# A minibinder against glutathione S-transferase: design review

The site on this glutathione S-transferase from Pseudomonadota posed a problem of mixed chemistry. Its helices and loops offered hydrophobic side chains interspersed with arginine, lysine and acidic residues. A binder had to cover the nonpolar surface while leaving nearby charges either paired or open to water.

Target sequence: MITLFGGPTPNARKIAIALLEMELEWRLEPVDILAGDQLTPEFLALNPNNKTPVIIDDEGPDGPGFVLWETGAILLYLAEKTGRFLPADPVKRAVCWQWLMFQVSGIGPMFGQEAHFAHYAKDRHDYAIERYSREVDRLMMVLDKRLGEAEWLAGEDYSIADMATLPFLRRQFIEKAGRFPNVDRWGAAMLERPAVTQGMKVGVARAETIEGGLTGFTDEHRAILWGDRQHVKR

Starting minibinder, 75 residues: GVQDTLRRANARASESPKLRQLLAEYARAKKAYDDTGDEDLKQRAETLIAAIIIVAALTEAGDGDKQLGVAFYLQ

All structures described here, and all gains, losses and ties, were computational estimates rather than measurements.

In the starting design, the binder's third helix lay against the target, with Ile54 among target residues Phe173, Asp184, Gly187, Ala188 and Leu191. The binder then continued as a long loop, or tail, that passed target Arg170 and reached target Tyr120 and Thr9. Each variant was built on and compared with the template, meaning the best design up to that point.

## The tail and its neighbors

The first variant combined the swaps F72W and L74E. Binder Phe72 had only grazed target Thr9 and Pro10, while binder Leu74 had rested on target Trp226. Predicted affinity for this variant stayed about the same, and the template was kept. The new Trp72 lay against target Pro10 and Phe168, and Glu74 against target Ile33. The tail seemed to have exchanged one resting place for another of similar value.

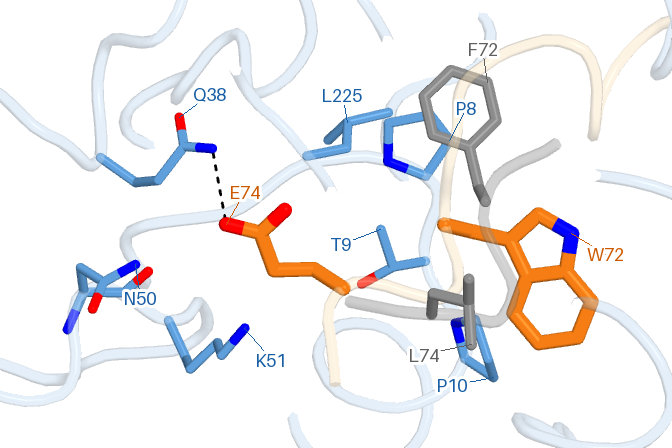
F72W and L74E near target Thr9, Pro10 and Leu225, with old side chains in gray, new ones in orange and target residues in blue. The close-ups each come from a single predicted structure, whose polar contacts are dashed; some don't hold up in repeat predictions, and the text doesn't count them.

L68N and Y73L came next. Binder Leu68 had lightly brushed target Arg170 and Glu208, and binder Tyr73 had leaned on target Ala115. Once the pair was introduced, the predicted interaction persisted essentially unaltered, and neither swap was retained. Asn68 found no lasting partner, while Leu73 settled among target Ile33, Tyr120, Phe217, Leu225 and Trp226. Binder Val70 reached target Leu34, and the hydrogen bond to target Tyr120 passed from its backbone to that of Phe72. The contacts did not explain why the extra packing brought no gain.

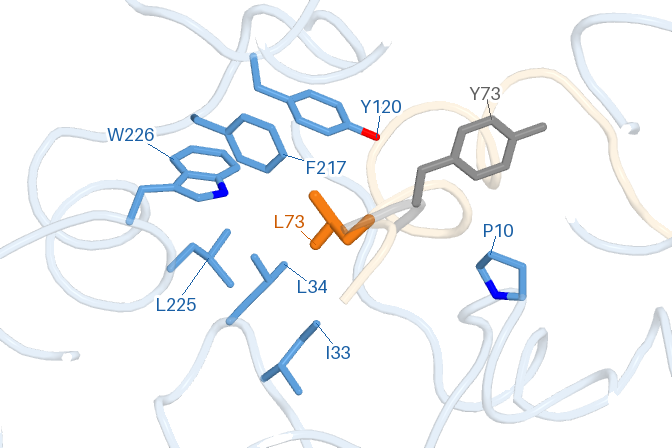
Y73L with target Ile33, Tyr120, Phe217, Leu225 and Trp226.

Another variant paired V70T with F72E. Binder Val70 had lain against target Tyr120 and hydrogen-bonded to it through the backbone, while Phe72 had skimmed target Thr9 and Pro10. Judged against the template, the pair conferred no appreciable change in predicted binding and was set aside. Thr70 kept the hydrogen bond but lost the packing, and Glu72 formed a salt bridge with target Arg171. The loss and the gain may have offset each other.

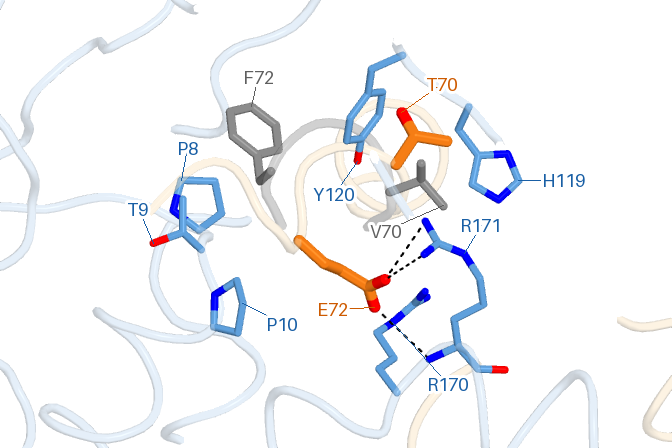
V70T and F72E with target Tyr120, Arg170 and Arg171.

K18Y and V70W placed aromatic rings in the second helix and the tail. Binder Lys18 had made only glancing contact with target Ile174, and Val70 had sat on target Tyr120. Taken as a whole, this variant was expected to bind about as tightly as the template, which stayed in place. Tyr18 rested on target Ile174, and binder Thr47 met target Gly178. Trp70 kept the backbone hydrogen bond and spread over target Leu34, Tyr120, Ile210 and Phe217. Both positions apparently had room for a ring, but covering more surface was not enough.

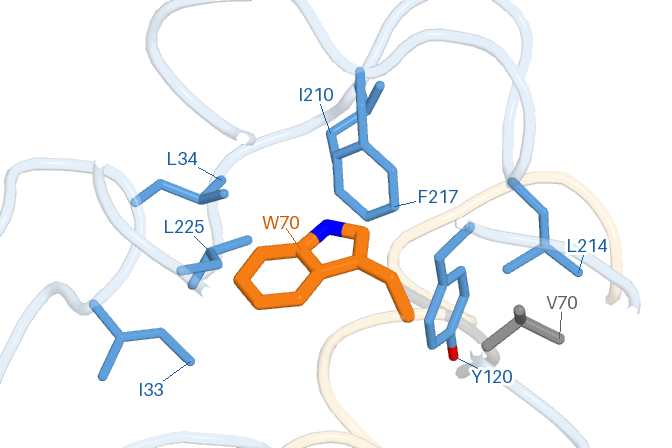
V70W with target Leu34, Tyr120, Ile210 and Phe217.

## The third helix and the loop beyond it

E60Q and K66S each removed a charge. Binder Glu60 had formed a salt bridge with target Lys201, whereas binder Lys66 had no consistent partner. After these swaps, the computed affinity was about the same, and the template was unchanged. Gln60 only brushed target Lys201, as Ser66 did target Arg170. Elsewhere, the backbone of binder Gly64 bonded to Arg170, and binder Leu68 and Val70 met target Ile210 and Arg171, respectively. Either the salt bridge was worth little, or these contacts made up for it.

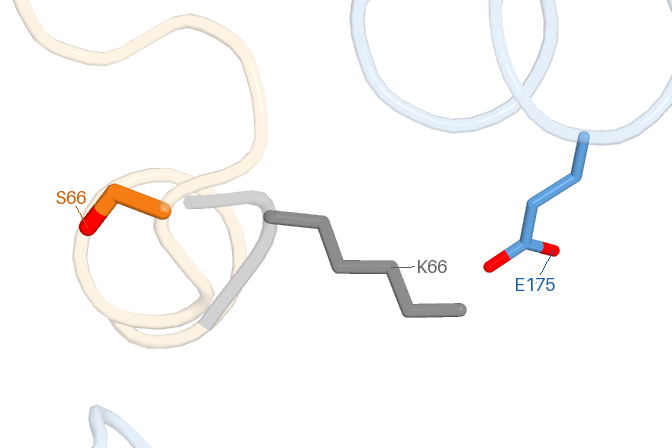
K66S with target Glu175.

I54R was tried with D65S. Binder Ile54 had occupied the patch formed by target Phe173, Asp184, Gly187, Ala188 and Leu191, while binder Asp65 had made no persistent contact. The modeling suggested that the pair greatly loosened binding relative to the template, and it was dropped. The binder could not be placed reliably, so there were no new contacts to read. A long, charged arginine on a largely nonpolar patch was the likelier cause, although it was not tested alone.

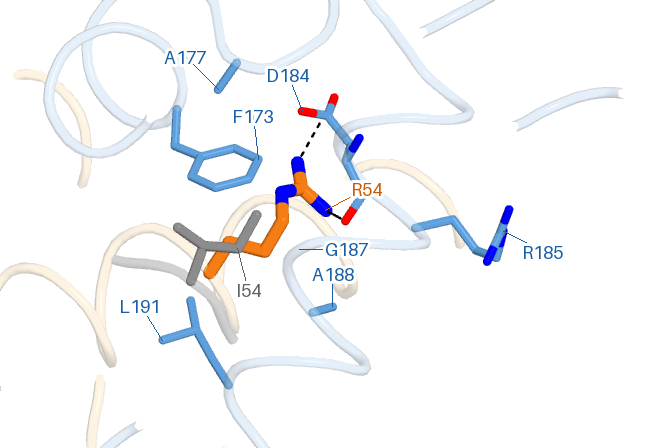
I54R with target Phe173, Asp184, Gly187, Ala188 and Leu191.

I54V and F72D changed the same isoleucine on that patch, along with the phenylalanine that had grazed target Thr9 and Pro10. Predicted affinity for this variant went up sharply, and it became the template. Val54 kept all of the isoleucine's neighbors, and Asp72 formed a salt bridge with target Arg170. Binder Ala51 and Ala71 gained contact with target Ala177 and Pro8, respectively, while binder Ile53 left target Glu192. The smaller valine may have let the helix seat more comfortably, and the carboxylate may have anchored the tail, but their contributions could not be separated.

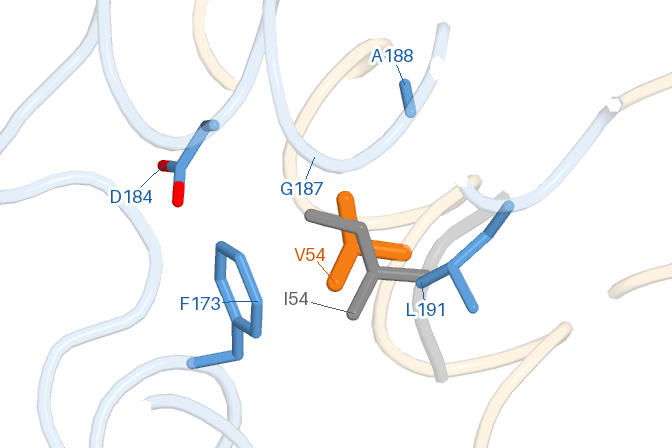
I54V with target Phe173, Asp184, Gly187, Ala188 and Leu191.

## Around target Arg171, Ala177 and Pro181

L22F was a single swap in the binder's second helix, where Leu22 had rested on target Ala177. Once it was introduced, the modeled interaction weakened greatly, so leucine stayed. Phe22 still touched Ala177, but binder Leu74, far along the chain, lost target Trp226. The larger, stiffer ring may have disturbed how the binder sat, though the contacts hardly accounted for so large a drop.

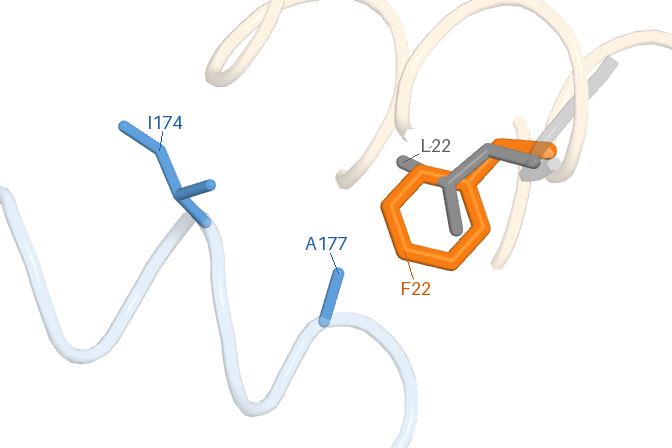
L22F with target Ile174 and Ala177.

L68W enlarged a tail residue that, in this template, had lain against target Arg171. Judged against the template, it conferred no real change in predicted binding and was not carried forward. Trp68 lay on target Pro8 and Arg206 instead. Binder Ala71 lost its contact with Pro8, and binder Val70 moved from target Ile210 to Tyr120. The tail appeared to accommodate the bulk by trading contacts.

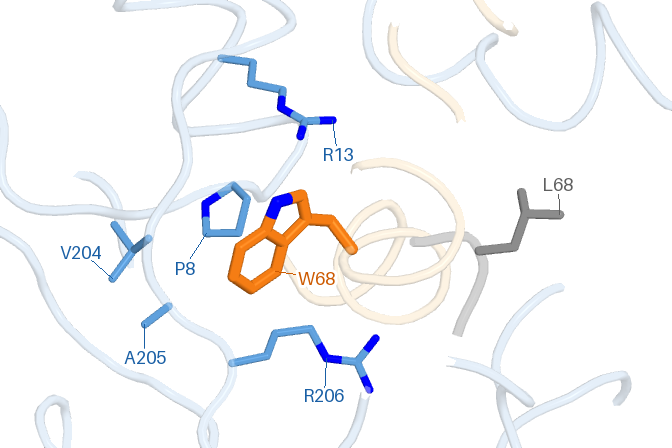
L68W with target Pro8, Arg13 and Arg206, the old binder overlaid on the new pose.

V54R and V55Y altered adjacent residues of the third helix. Binder Val54 had sat in the patch around target Gly187 and Ala188, while binder Val55 had only skirted target Phe173, Ile174 and Ala177. Taken as a whole, the variant was predicted to bind far less tightly than the template and was discarded. No dependable model of the complex emerged. Tyrosine may have contributed, but both variants carrying Arg54 fared alike, suggesting that the patch could not accept its size or charge.

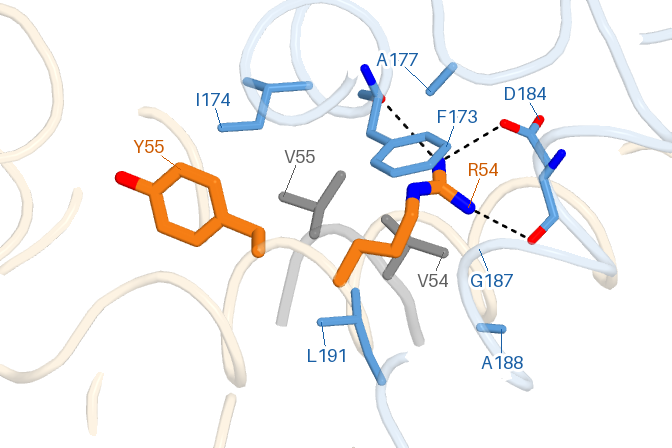
V54R and V55Y with target Phe173, Ile174, Ala177, Gly187 and Ala188.

T47D and A50K added opposite charges earlier in the same helix. Binder Thr47 had touched target Pro181, and binder Ala50 had touched target Asp184. After these swaps, the predicted affinity was higher, and both entered the template. Asp47 and Lys50 each lay against Pro181. The backbone of binder Ala61 bonded to target Lys201 in place of a packing contact, and binder Tyr73 gained target His119 and Leu214. Binder Val54 lost target Leu191, and binder Leu58 lost target Arg170. Neither new charge formed a salt bridge with the target, but, lying about a turn apart, they may have steadied their own helix.

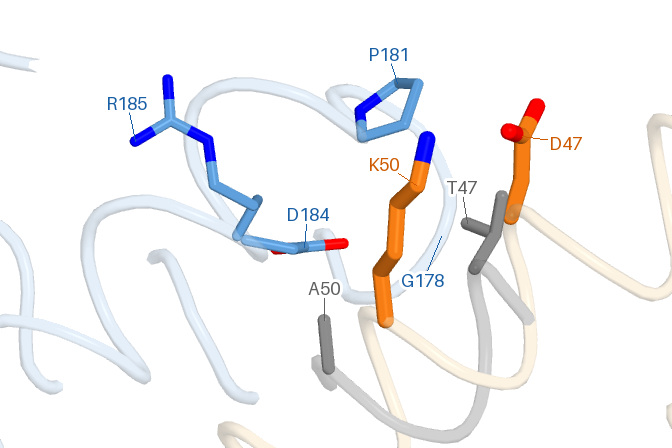
T47D and A50K with target Gly178, Pro181, Asp184 and Arg185.

## Around target Arg170 and along the tail

L58W and L74H replaced two binder leucines. Leu58 had nestled against target Phe173, Ile174 and Leu191. Leu74 had touched target Ile33, Tyr120 and Trp226, with a backbone hydrogen bond to Tyr120. The modeled complex suggested that the pair loosened binding severely, and the template was kept. Trp58 extended to target Arg170 and Met200, His74 had no stable contact, and the binder shifted. Binder Gly69 and Val70 bonded to target Tyr120, but the Asp72 salt bridge, the Ala61 hydrogen bond and the Ala71 contact with target Pro8 disappeared. Crowding by tryptophan, loss of the tail's leucine, or both could have been responsible.

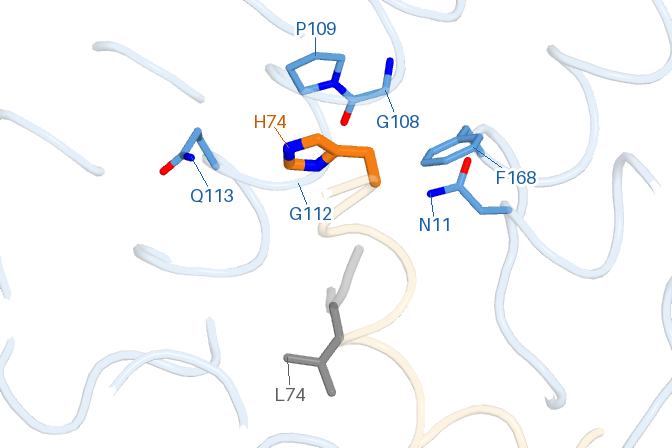
L74H with target Asn11, Pro109, Gly112 and Phe168, the old binder overlaid on the new pose.

D63L was made alone. Binder Asp63 had paired with target Arg170 in the starting design but had no regular partner in the current template. Predicted affinity for the variant went up substantially, and it became the template. Leu63 lay against target Arg170, Met200 and Lys201, and its backbone bonded to Arg170, as did that of binder Gln67. Binder Lys18 bonded to the backbone of target Ile174, a residue that binder Asp65 now touched. Farther along, binder Leu74 lost target Ile33 and its bond to Tyr120, and binder Gln75 lost its bond to target Thr9. Leucine probably suited this spot because methionine and the hydrocarbon stems of arginine and lysine offered a nonpolar surface, despite the charged tips.

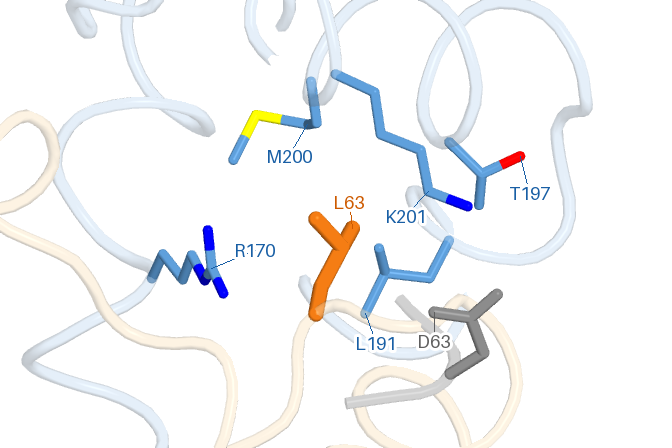
D63L with target Arg170, Met200 and Lys201, the old binder overlaid on the new pose.

K18G was then paired with L63F. Binder Lys18 had touched target Ile174 and bonded to its backbone, while Leu63 had lain on target Arg170, Met200 and Lys201. Once these swaps were introduced, the predicted interaction weakened markedly, and neither was kept. Phe63 preserved the leucine's contacts, and the tail regained its bonds to target Tyr120 and Thr9, but Gly18 had no lasting hold on the target. Glycine removed the lysine's contacts and may have destabilized the second helix, although a poorer fit of phenylalanine could not be excluded.

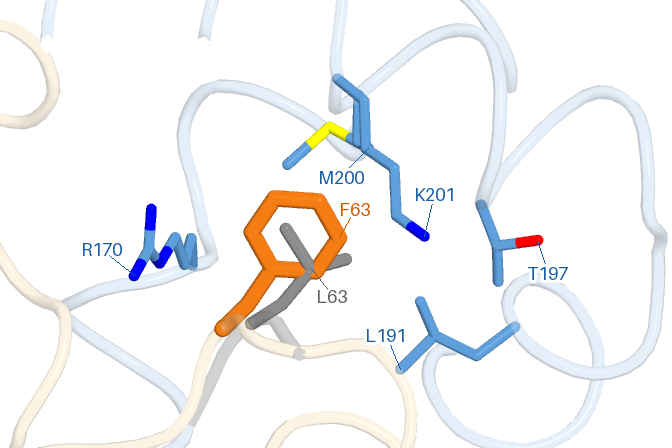
L63F with target Arg170, Thr197, Met200 and Lys201.

D47N and D72Y each removed a carboxylate. Binder Asp47 had rested on target Pro181, and Asp72 by now formed salt bridges with target Arg13 and Arg170. Judged against the template, the pair conferred diminished predicted binding and was set aside. Asn47 stayed on Pro181, while Tyr72 touched and hydrogen-bonded to Arg170. The binder shifted: Gly64 gained a backbone bond to Arg170, Leu63 lost its packing there, and Lys18 and Arg44 lost their bonds to the target backbone. A neutral hydrogen bond was probably a poor substitute for the salt bridges, though Asn47 may also have mattered.

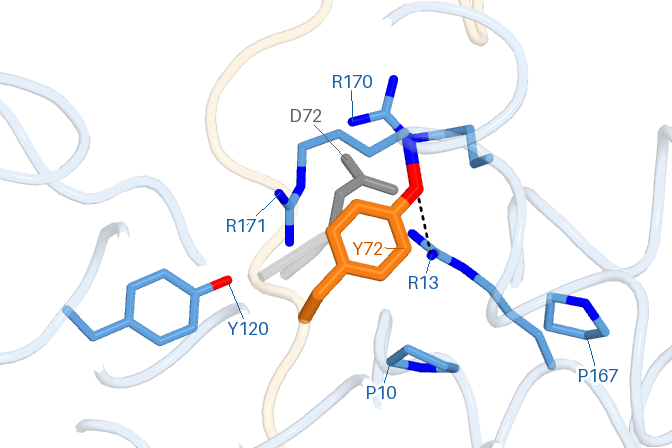
D72Y with target Arg13, Arg170 and Arg171.

I53Y was combined with D72W. Binder Ile53 had touched target Ala188, and Asp72 had paired with target Arg13 and Arg170. Taken as a whole, this variant was expected to bind less tightly than the template, which was retained. Tyr53 added contact with target Glu192, and binder Lys50 reached target Arg185, but Trp72 lay on target Pro8 without engaging either Arg13 or Arg170. Binder Lys18 and Gln67 lost their hydrogen bonds, and binder Val70 left target Ile210. Both variants that removed Asp72 declined, which pointed to its salt bridges, though neither isolated that swap.

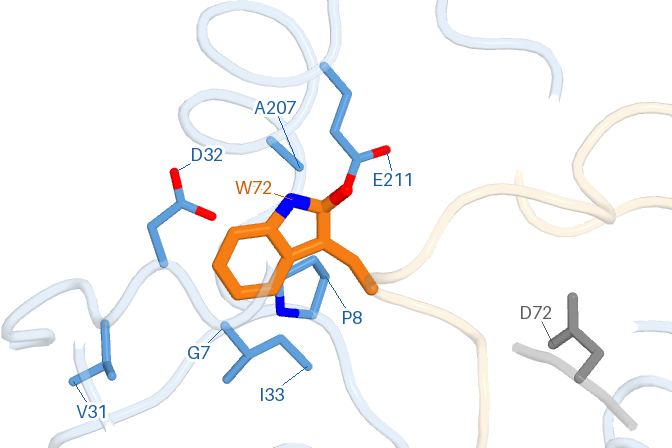
D72W with target Gly7, Pro8 and Ile33, the old binder overlaid on the new pose.

## The whole interface

The best design was the template established by D63L, which also carried T47D, A50K, I54V and F72D. Its predicted binding was far better than that of the starting design, and its interface was modeled with confidence.

Final sequence: GVQDTLRRANARASESPKLRQLLAEYARAKKAYDDTGDEDLKQRAEDLIKAIIVVAALTEAGLGDKQLGVADYLQ

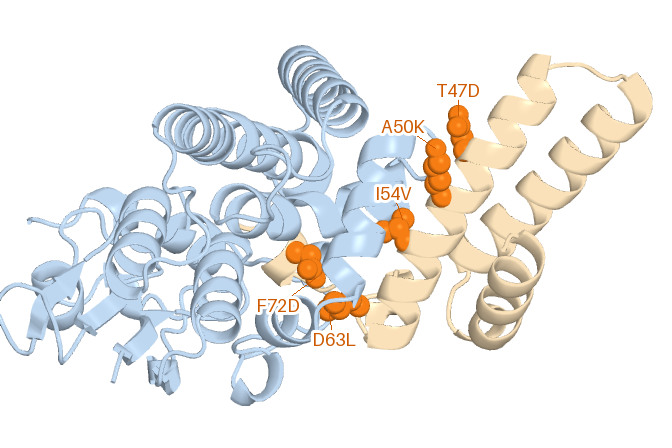
The final complex, with the target in pale blue, the binder in pale orange and the side chains that differ from the start as orange spheres.

The predictions favored a helix with a compact nonpolar face: binder Val54 against target Phe173, Gly187 and Ala188, and binder Leu58 against target Ile174 and Leu191. The binder's Asp47 and Lys50 were favored as a pair beside target Pro181. The second helix supported this face, with Leu22 on target Ala177 and Lys18 at target Ile174.

In the tail, the predictions favored leucine at position 63, against target Met200 and the neighboring Arg170 and Lys201, the only gain traced to a single swap. They also pointed to a short acidic side chain at position 72, facing target Arg13 and Arg170. Glutamate there, in an earlier background, paired with target Arg171 instead and brought no net gain.

The predictions argued against phenylalanine at binder position 22 and, from paired swaps, against arginine at 54 and aromatic replacements for Asp72. They also disfavored L58W with L74H, and K18G with L63F. Tryptophan at 68 or 70 was tolerated without benefit. Overall, modeled binding responded better to side chains matched in size and charge to their surroundings than to added bulk.